Side-chain replacements in a minibinder against a YCII-related protein

Target, a YCII-related domain-containing protein from Bacillota: MPVYVSLMVNQKPLDASLVARHVSYLKRLDQEGLLVLCGPFIDEPGGMVVFRAGSMDEAKKIAQSDPFIHEGYKTFTLRTMEIADASNDYLL

Starting binder, 75 residues: MEMWERAVEEVREIVEASGDEELRAEFAEAAEEFERLVEEFERVFEEEGLSERALDLWLHEQVLVLRVEVERALA

Predicted structure:
């Protein structure tokens, strides 16, 4: 089953309250069972959120609801990806 | 030492090694401004119950923005 990859690029300086709202958004995704992984990059500005959605249209709505994106602090590109790991025998 | 603190020291080392006095002055001003940002992040993260690990990660991202600006100035 594919996942959606939101790759984010910073547009303007972040502030602490915005980051807190972003973390709340991530906690909601996690509580709904949609969050696969997320985090800021450690070698350059930006980061990613990887999540499950039922369609590209739903995935766009999920990504756009991120306070980072909704409030214009970051822009994103959205990709679909098939997870390759032991669960689907890809690495046998 | 936290990851963001180590990253600040790395940027300071780059600036000092450059020998560029204008960049050194600009970095000193940016560092003072960053100290105020750290205080704001600490206050808000405490109020919102966010972890010390999250604080380290997000402050580190702010240092990376500063590092990109310094590297651009030296290019």
């Amino acid at each position: 089953m594919p996942v959606y990859v939101s790759l984010m690029v910073n547009q303007k300086p972040l502030d602490a309250s915005l980051v807190a709202r972003h973390v709340s958004y991530l906690k909601r995704l996690d509580q709904e069972g949609l969050l696969v992984l997320c985090g800021p990059f450690i070698d350059e500005p930006g980061g990613m959120v990887v999540f499950r959605a039922g369609s590209m249209d739903e995935a766009k709505k999920i990504a756009q609801s991120d306070p980072f994106i909704h409030e214009g602090y970051k822009t994103f590109t959205l990709r679909t990806m098939e997870i390759a790991d032991a669960s689907n025998d890809y690495l046998l | 030492m936290e990851m963001w603190e180590r990253a600040v020291e790395e940027v300071r080392e780059i600036v000092e090694a450059s020998g560029d006095e204008e960049l050194r002055a600009e970095f000193a001003e940016a560092a003072e401004e960053f100290e105020r940002l750290v205080e704001e992040f600490e206050r808000v993260f405490e109020e919102e119950g966010l972890s010390e690990r999250a604080l380290d990660l997000w402050l580190h991202e702010q240092v990376l923005v500063l590092r990109v600006e310094v590297e651009r100035a030296l290019a």

The target site includes a helix carrying A16, V19, A20, H22 and V23, the stretch from N10 to D15 before it, and P40 with the loop from I42 to G46, plus F68 and K74. The binder meets it mainly with its second and third helices. Every structure and binding effect here is computed, not measured. Replacements are always in the binder, and target residues are marked as such. The current lead is the best design so far, initially the starting one.

1. W58F and V65L. W58 lies against target L14, V19, H22, P40 and F68, and V65 against target P45. Judged against the current lead, this variant's predicted hold is looser, so it is dropped. L65 adds target N10, but F58 loses target L14 and P40. The smaller ring probably underfills this largely hydrophobic patch.

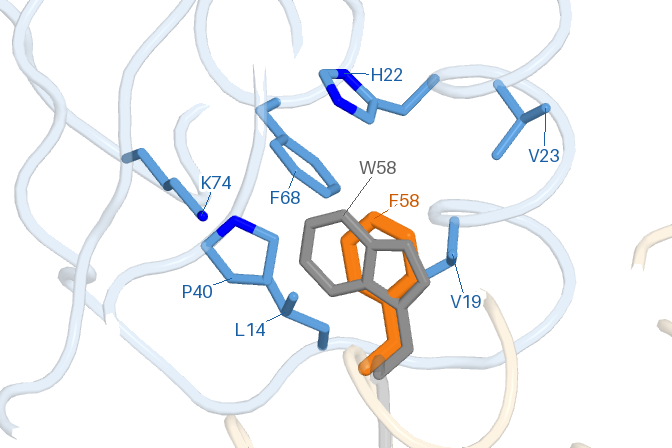
W58F beside target L14, V19, H22, P40 and F68, with the old side chain gray, the new one orange and target residues blue. Here and below, any dashes link polar atoms that lie close in one sampled model; the description keeps to bonds found in a majority of the models.

2. F41Y, E42K, L50Y and L57V. F41 rests on target D15, A16 and V19, and L50 on target A20 and V23; L57 grazes target P40, and E42 has no lasting contact. Together these likely favor complex formation, and all four carry forward. Y41 and Q62 gain hydrogen bonds to the target L14 backbone, V57 settles onto target P40, and Y50 keeps the leucine's partners. E61 loses its bond to target N10, and no single replacement can claim the net gain.

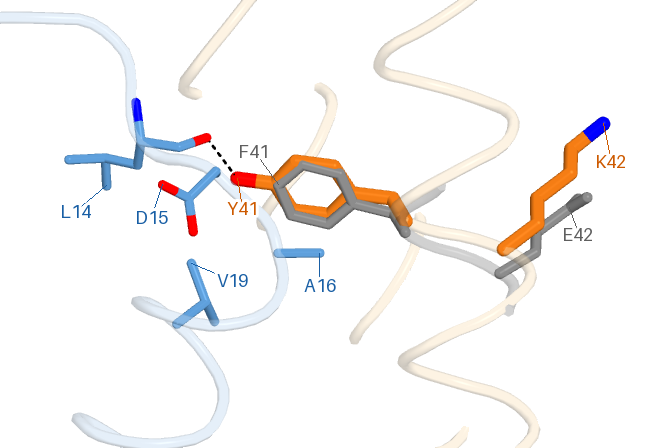
F41Y and E42K, with target L14, D15, A16 and V19.

3. L37Q and V68I. L37 only brushes target L14 and D15, while V68 sits on target P45. This variant is predicted to bind far less tightly than the current lead. I68 keeps its contact, but Y41 loses its backbone bond and W58 leaves target L14. Perhaps L37 supports that region in a way polar glutamine cannot.

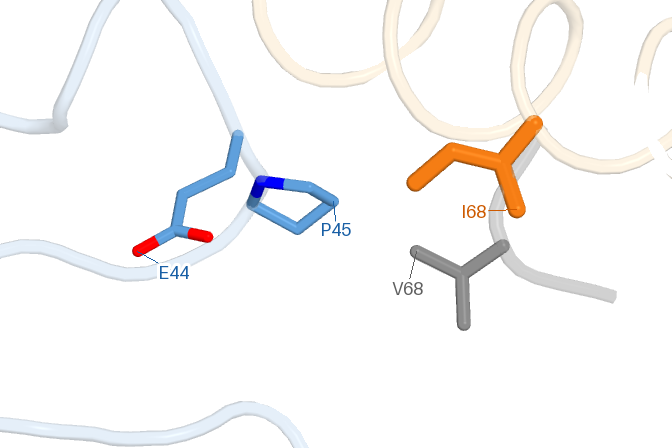
V68I beside target E44 and P45.

4. E40K, E48S and Q62E. E40 touches target A16 and lies near the like-charged target D15, E48 covers target A20, and Q62 bonds to the target L14 backbone. What these do, basically, is sharply reduce predicted binding. No reliable pose emerges, so there are no contacts to read. One suspect is E62, since glutamate lacks glutamine's side-chain hydrogen-bond donor.

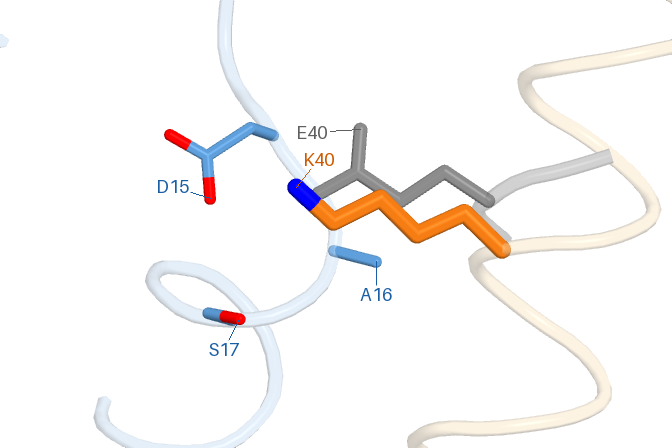
E40K near target D15, A16 and S17.

5. E40D and H60N. E40 is still close to target D15, and H60 leans on target I42. The modelled hold is firmer than the current lead's, and both are kept. The shorter D40 no longer crowds the target's negative charge, N60 hydrogen-bonds to the target I42 backbone, and E61 regains its bond to target N10. Less repulsion and better polar pairing could both contribute.

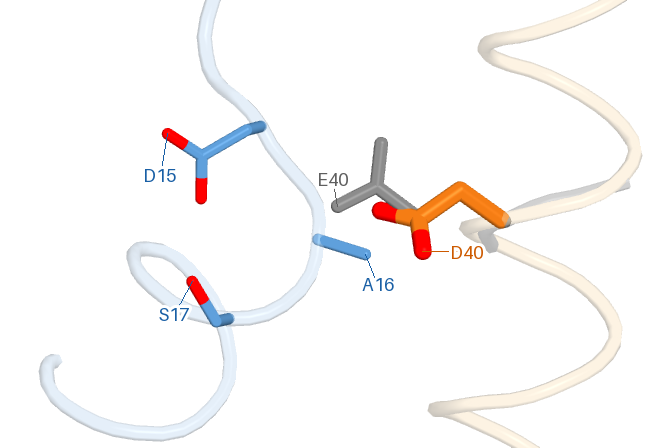
E40D near target D15, A16 and S17.

6. F45Y, Y50F, V57Q and E61D. F45, Y50 and V57 cover target V19, V23 and P40 respectively; E61 bonds to target N10 and forms a salt bridge with target K74. The set likely disfavors complex formation strongly, and the model cannot place the binder with confidence. Aspartate may be too short for E61's partners, and glutamine too polar for the proline ring.

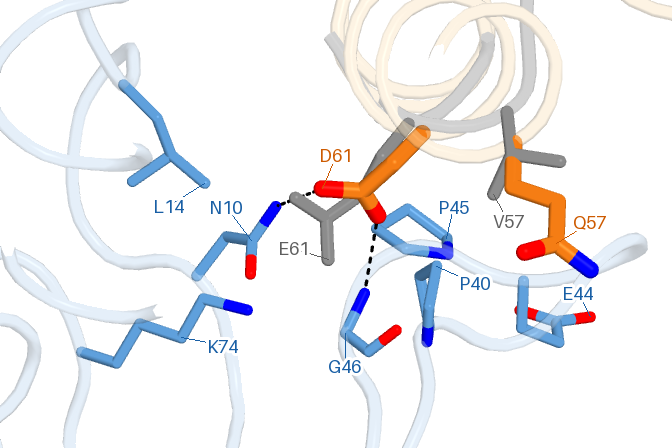
E61D and V57Q, with target N10, P40, G46 and K74.

7. V57W, L64V and V68I. V57 touches target P40, L64 spans target I42 through P45, and V68 touches target P45. Expected binding is much weaker than the current lead's. W57 stays on its proline and I68 adds target E44, but V64 reaches only target I42, and W58 slips off target L14 and P40. Valine may be too short for the loop, and a second tryptophan may displace the first.

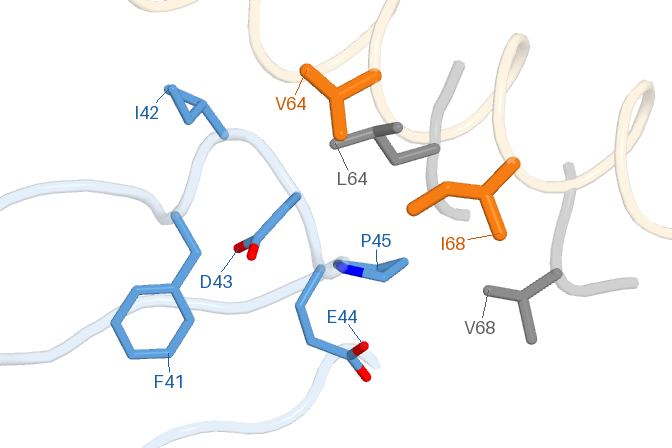
L64V and V68I along target I42, D43, E44 and P45.

8. Y41M, Y50H and Q62F. Y41 covers target L14, D15, A16 and V19, Y50 touches target V23, and both Y41 and Q62 bond to the target L14 backbone. The predicted effect is a steep loss of binding. H50 gains hydrogen bonds to target A20, S24 and K27, and F62 finds new packing, but M41 keeps only target A16 and V19. Both bonds to target L14 vanish, and the gains at the edge apparently cannot make up for the losses there.

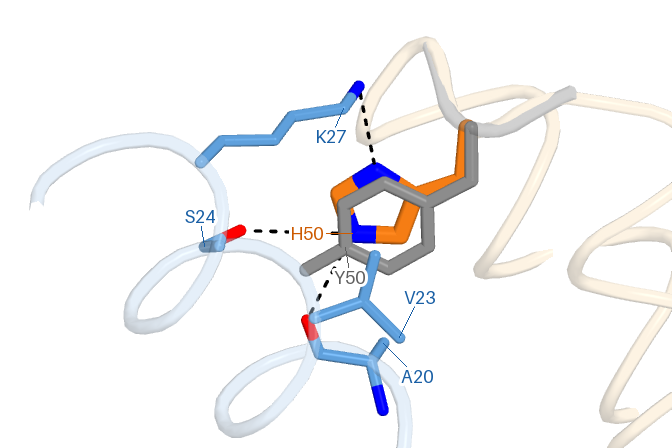
Y50H with target A20, V23, S24 and K27, the old binder overlaid on the new pose.

9. D40L and L64Y. D40 just reaches target A16, and L64 lies along the target's I42 to P45 loop. Against the current lead, the computed hold is far looser, with no dependable pose. Tyrosine may be too bulky for the loop, though D40L could share the blame.

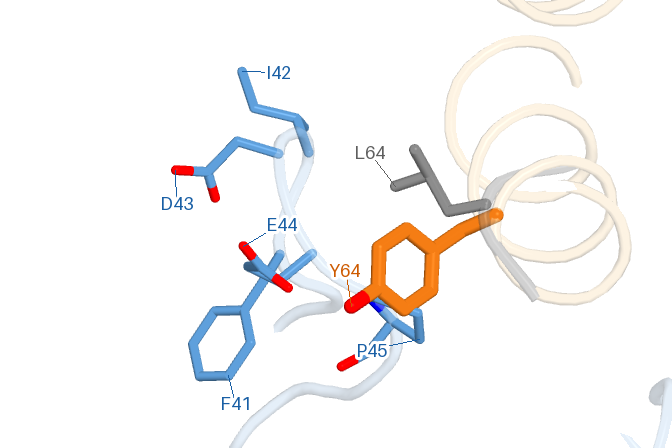
L64Y by target I42, D43, E44 and P45, the variant overlaid on the earlier design's pose.

10. V44A, E48M, Y50F and L64F. The first three original residues meet target A16, A20 and V23 respectively, and L64 meets the same loop. These likely work strongly against complex formation, again leaving the pose uncertain. A second failure with a ring at 64 suggests limited room, but alanine at 44 also offers less packing surface.

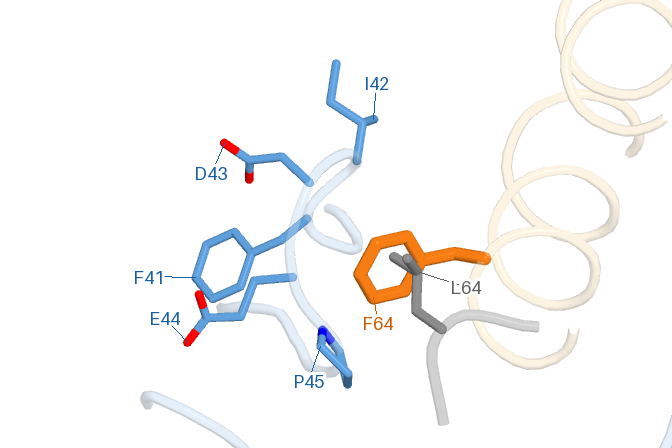
L64F by target I42, D43, E44 and P45.

11. E35D, V63A and V65F. E35 and V63 have no persistent target contact, while V65 touches target N10 and P45. This variant is predicted to bind more tightly and becomes the current lead. F65 keeps both partners and adds target Q11, K12 and P13, although W58 loses target L14. The broad ring bridging two target loops is the likeliest cause, but it is not tested alone.

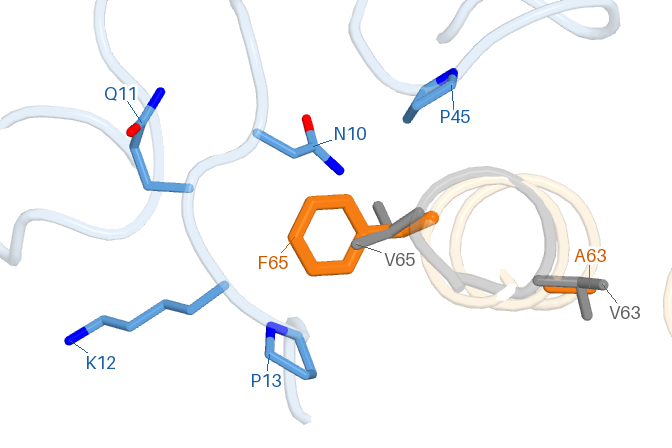
V65F and V63A, with target N10, Q11, K12, P13 and P45.

12. E48Y, E61S and F65L. E48 touches target A20, E61 bonds to target N10, G46 and K74, and F65 bridges the two loops. In the model, these cut binding drastically. Y48 keeps its contact, but S61 makes none of glutamate's bonds and L65 holds only target K12 and P13. Lost charge pairing and lost surface probably both matter.

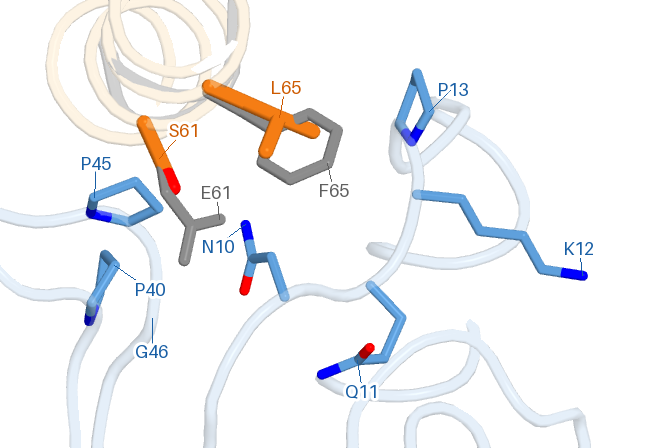
F65L and E61S, with target N10, K12, P13, P45 and G46.

13. M3R, E13R, Y41F and F65E. M3 touches target I42, E13 has no regular partner, Y41 bonds to target L14, and F65 spans the loops. The predicted grip is much looser than the current lead's. R3 keeps its contact and F41 loses target L14. E65 bonds to target N10 but gives up target Q11, K12 and P13, suggesting that a polar bond poorly replaces the ring's coverage.

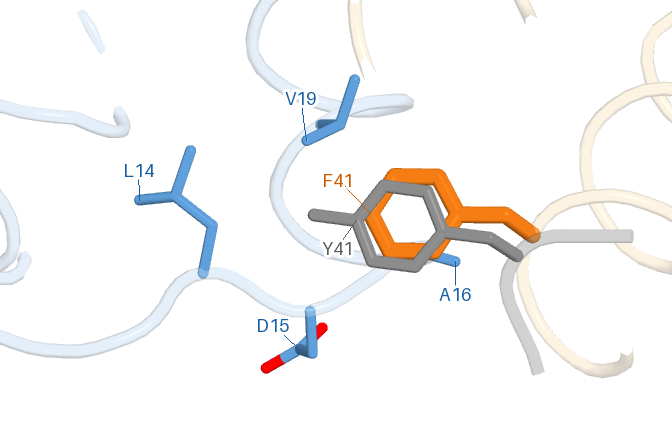
Y41F beside target L14, D15, A16 and V19.

14. L37T, Y50Q and N60S. L37 skims target L14 and D15, Y50 covers target A20 and V23, and N60 bonds to the target I42 backbone. Complex formation is likely much less favorable. Q50 hydrogen-bonds to target A20, S24 and K27, but T37 and S60 make no lasting contact, Y41 leaves target L14, and E61 loses its bond to target G46. As with H50, extra bonds at the edge seem unable to offset losses elsewhere.

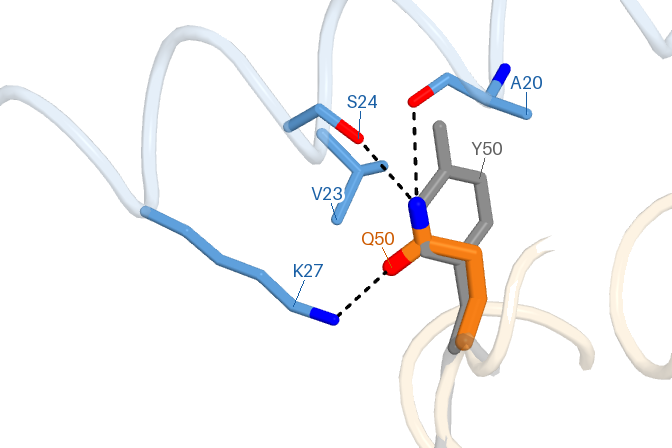
Y50Q with target A20, V23, S24 and K27, the old binder overlaid on the new pose.

15. Y41F, W58Y and A73R. Y41 bonds to target L14, W58 covers target V19, H22, P40 and F68, and A73 has no steady partner. This variant is expected to bind less tightly than the current lead. F41 keeps the packing without the hydrogen bond, while Y58 loses target H22 and F68. As with F58, a single ring seems too small here.

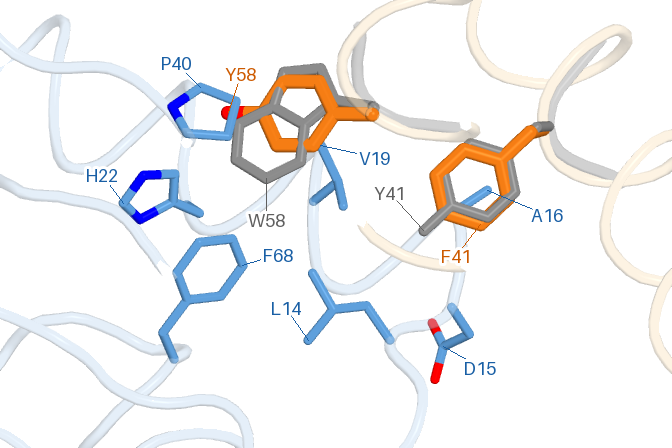
Y41F and W58Y, with target L14, V19, H22, P40 and F68.

16. L37I, D40S, Y41F and E61L. L37 and D40 lie at the fringe near target D15, Y41 bonds to target L14, and E61 bonds to target N10, G46 and K74. The result is a large drop in predicted binding, with no trustworthy pose. E61L is a natural suspect, since leucine can form neither the side-chain hydrogen bonds nor the salt bridge.

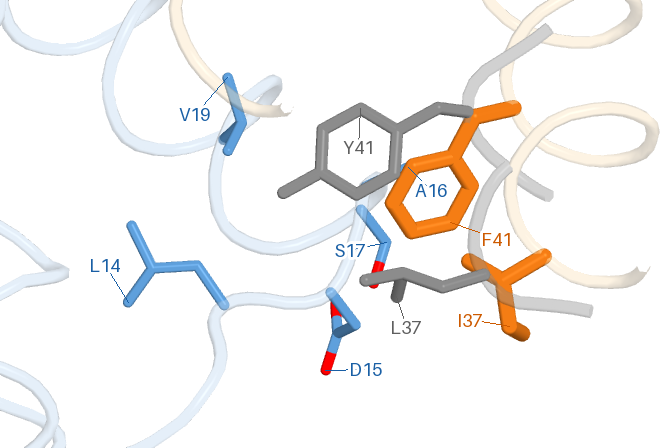
Y41F and L37I near target L14, D15, A16 and V19, the variant overlaid on the earlier design's pose.

17. Y41F and E46D. Y41 has its backbone bond and packing, and E46 has no consistent target contact. The modelled hold is neither clearly firmer nor looser, so the current lead stays. F41 still covers target L14, D15, A16 and V19, and W58 regains target L14. The hydroxyl therefore looks dispensable, which points to the other replacements in variants 13, 15 and 16.

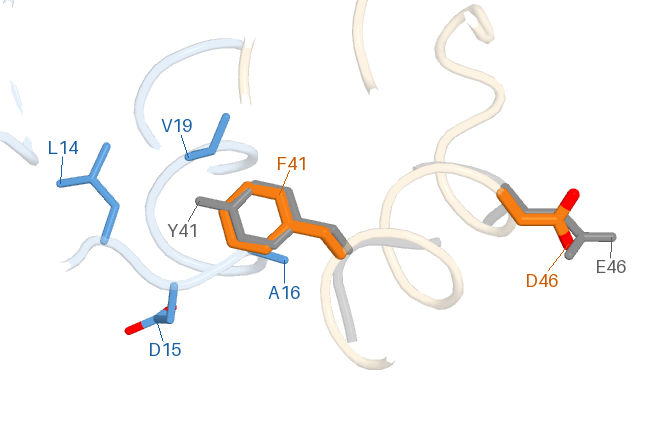
Y41F and E46D, with target L14, D15, A16 and V19.

The best design is variant 11, carrying E35D, E40D, F41Y, E42K, L50Y, L57V, H60N, V63A and V65F. It is predicted to bind far better than the starting design, with a confidently modelled interface.

Final binder: MEMWERAVEEVREIVEASGDEELRAEFAEAAEEFDRLVEDYKRVFEEEGYSERALDVWLNEQALFLRVEVERALA

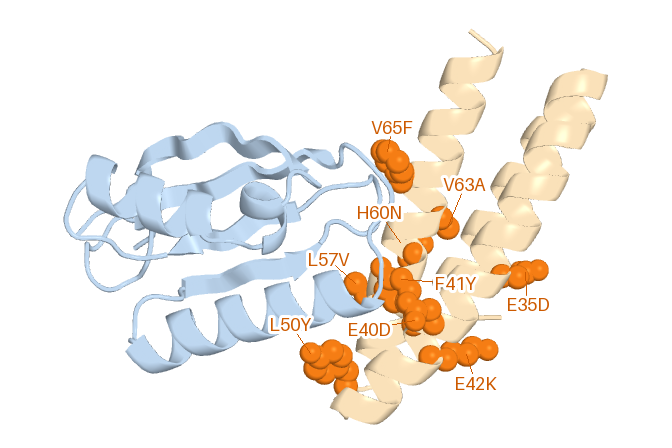
The final complex, with the target pale blue, the binder pale orange and side chains that differ from the start as orange spheres.

The predictions favor large rings at three binder positions: tryptophan at 58 over target V19, H22, P40 and F68, phenylalanine at 65 between the target loops, and tyrosine or phenylalanine at 41 along target L14 to V19. They also favor leucine at 64 on the target's I42 to P45 loop and glutamate at 61, long enough to reach target N10, G46 and K74. N60 and Q62 supply amides that bond to the target backbone, short D40 eases the approach to target D15, and V44, F45, E48, Y50, V57 and V68 complete the packing.

The predictions argue against smaller rings at 58, a shortened or uncharged residue at 61, valine or aromatics at 64, and small or charged residues at 65. Replacing L37 also accompanies large predicted losses, which its faint contacts do not explain, and added polar bonds at 50 rescue neither variant that has them. Since every variant combines replacements, these preferences are inferences from recurring patterns.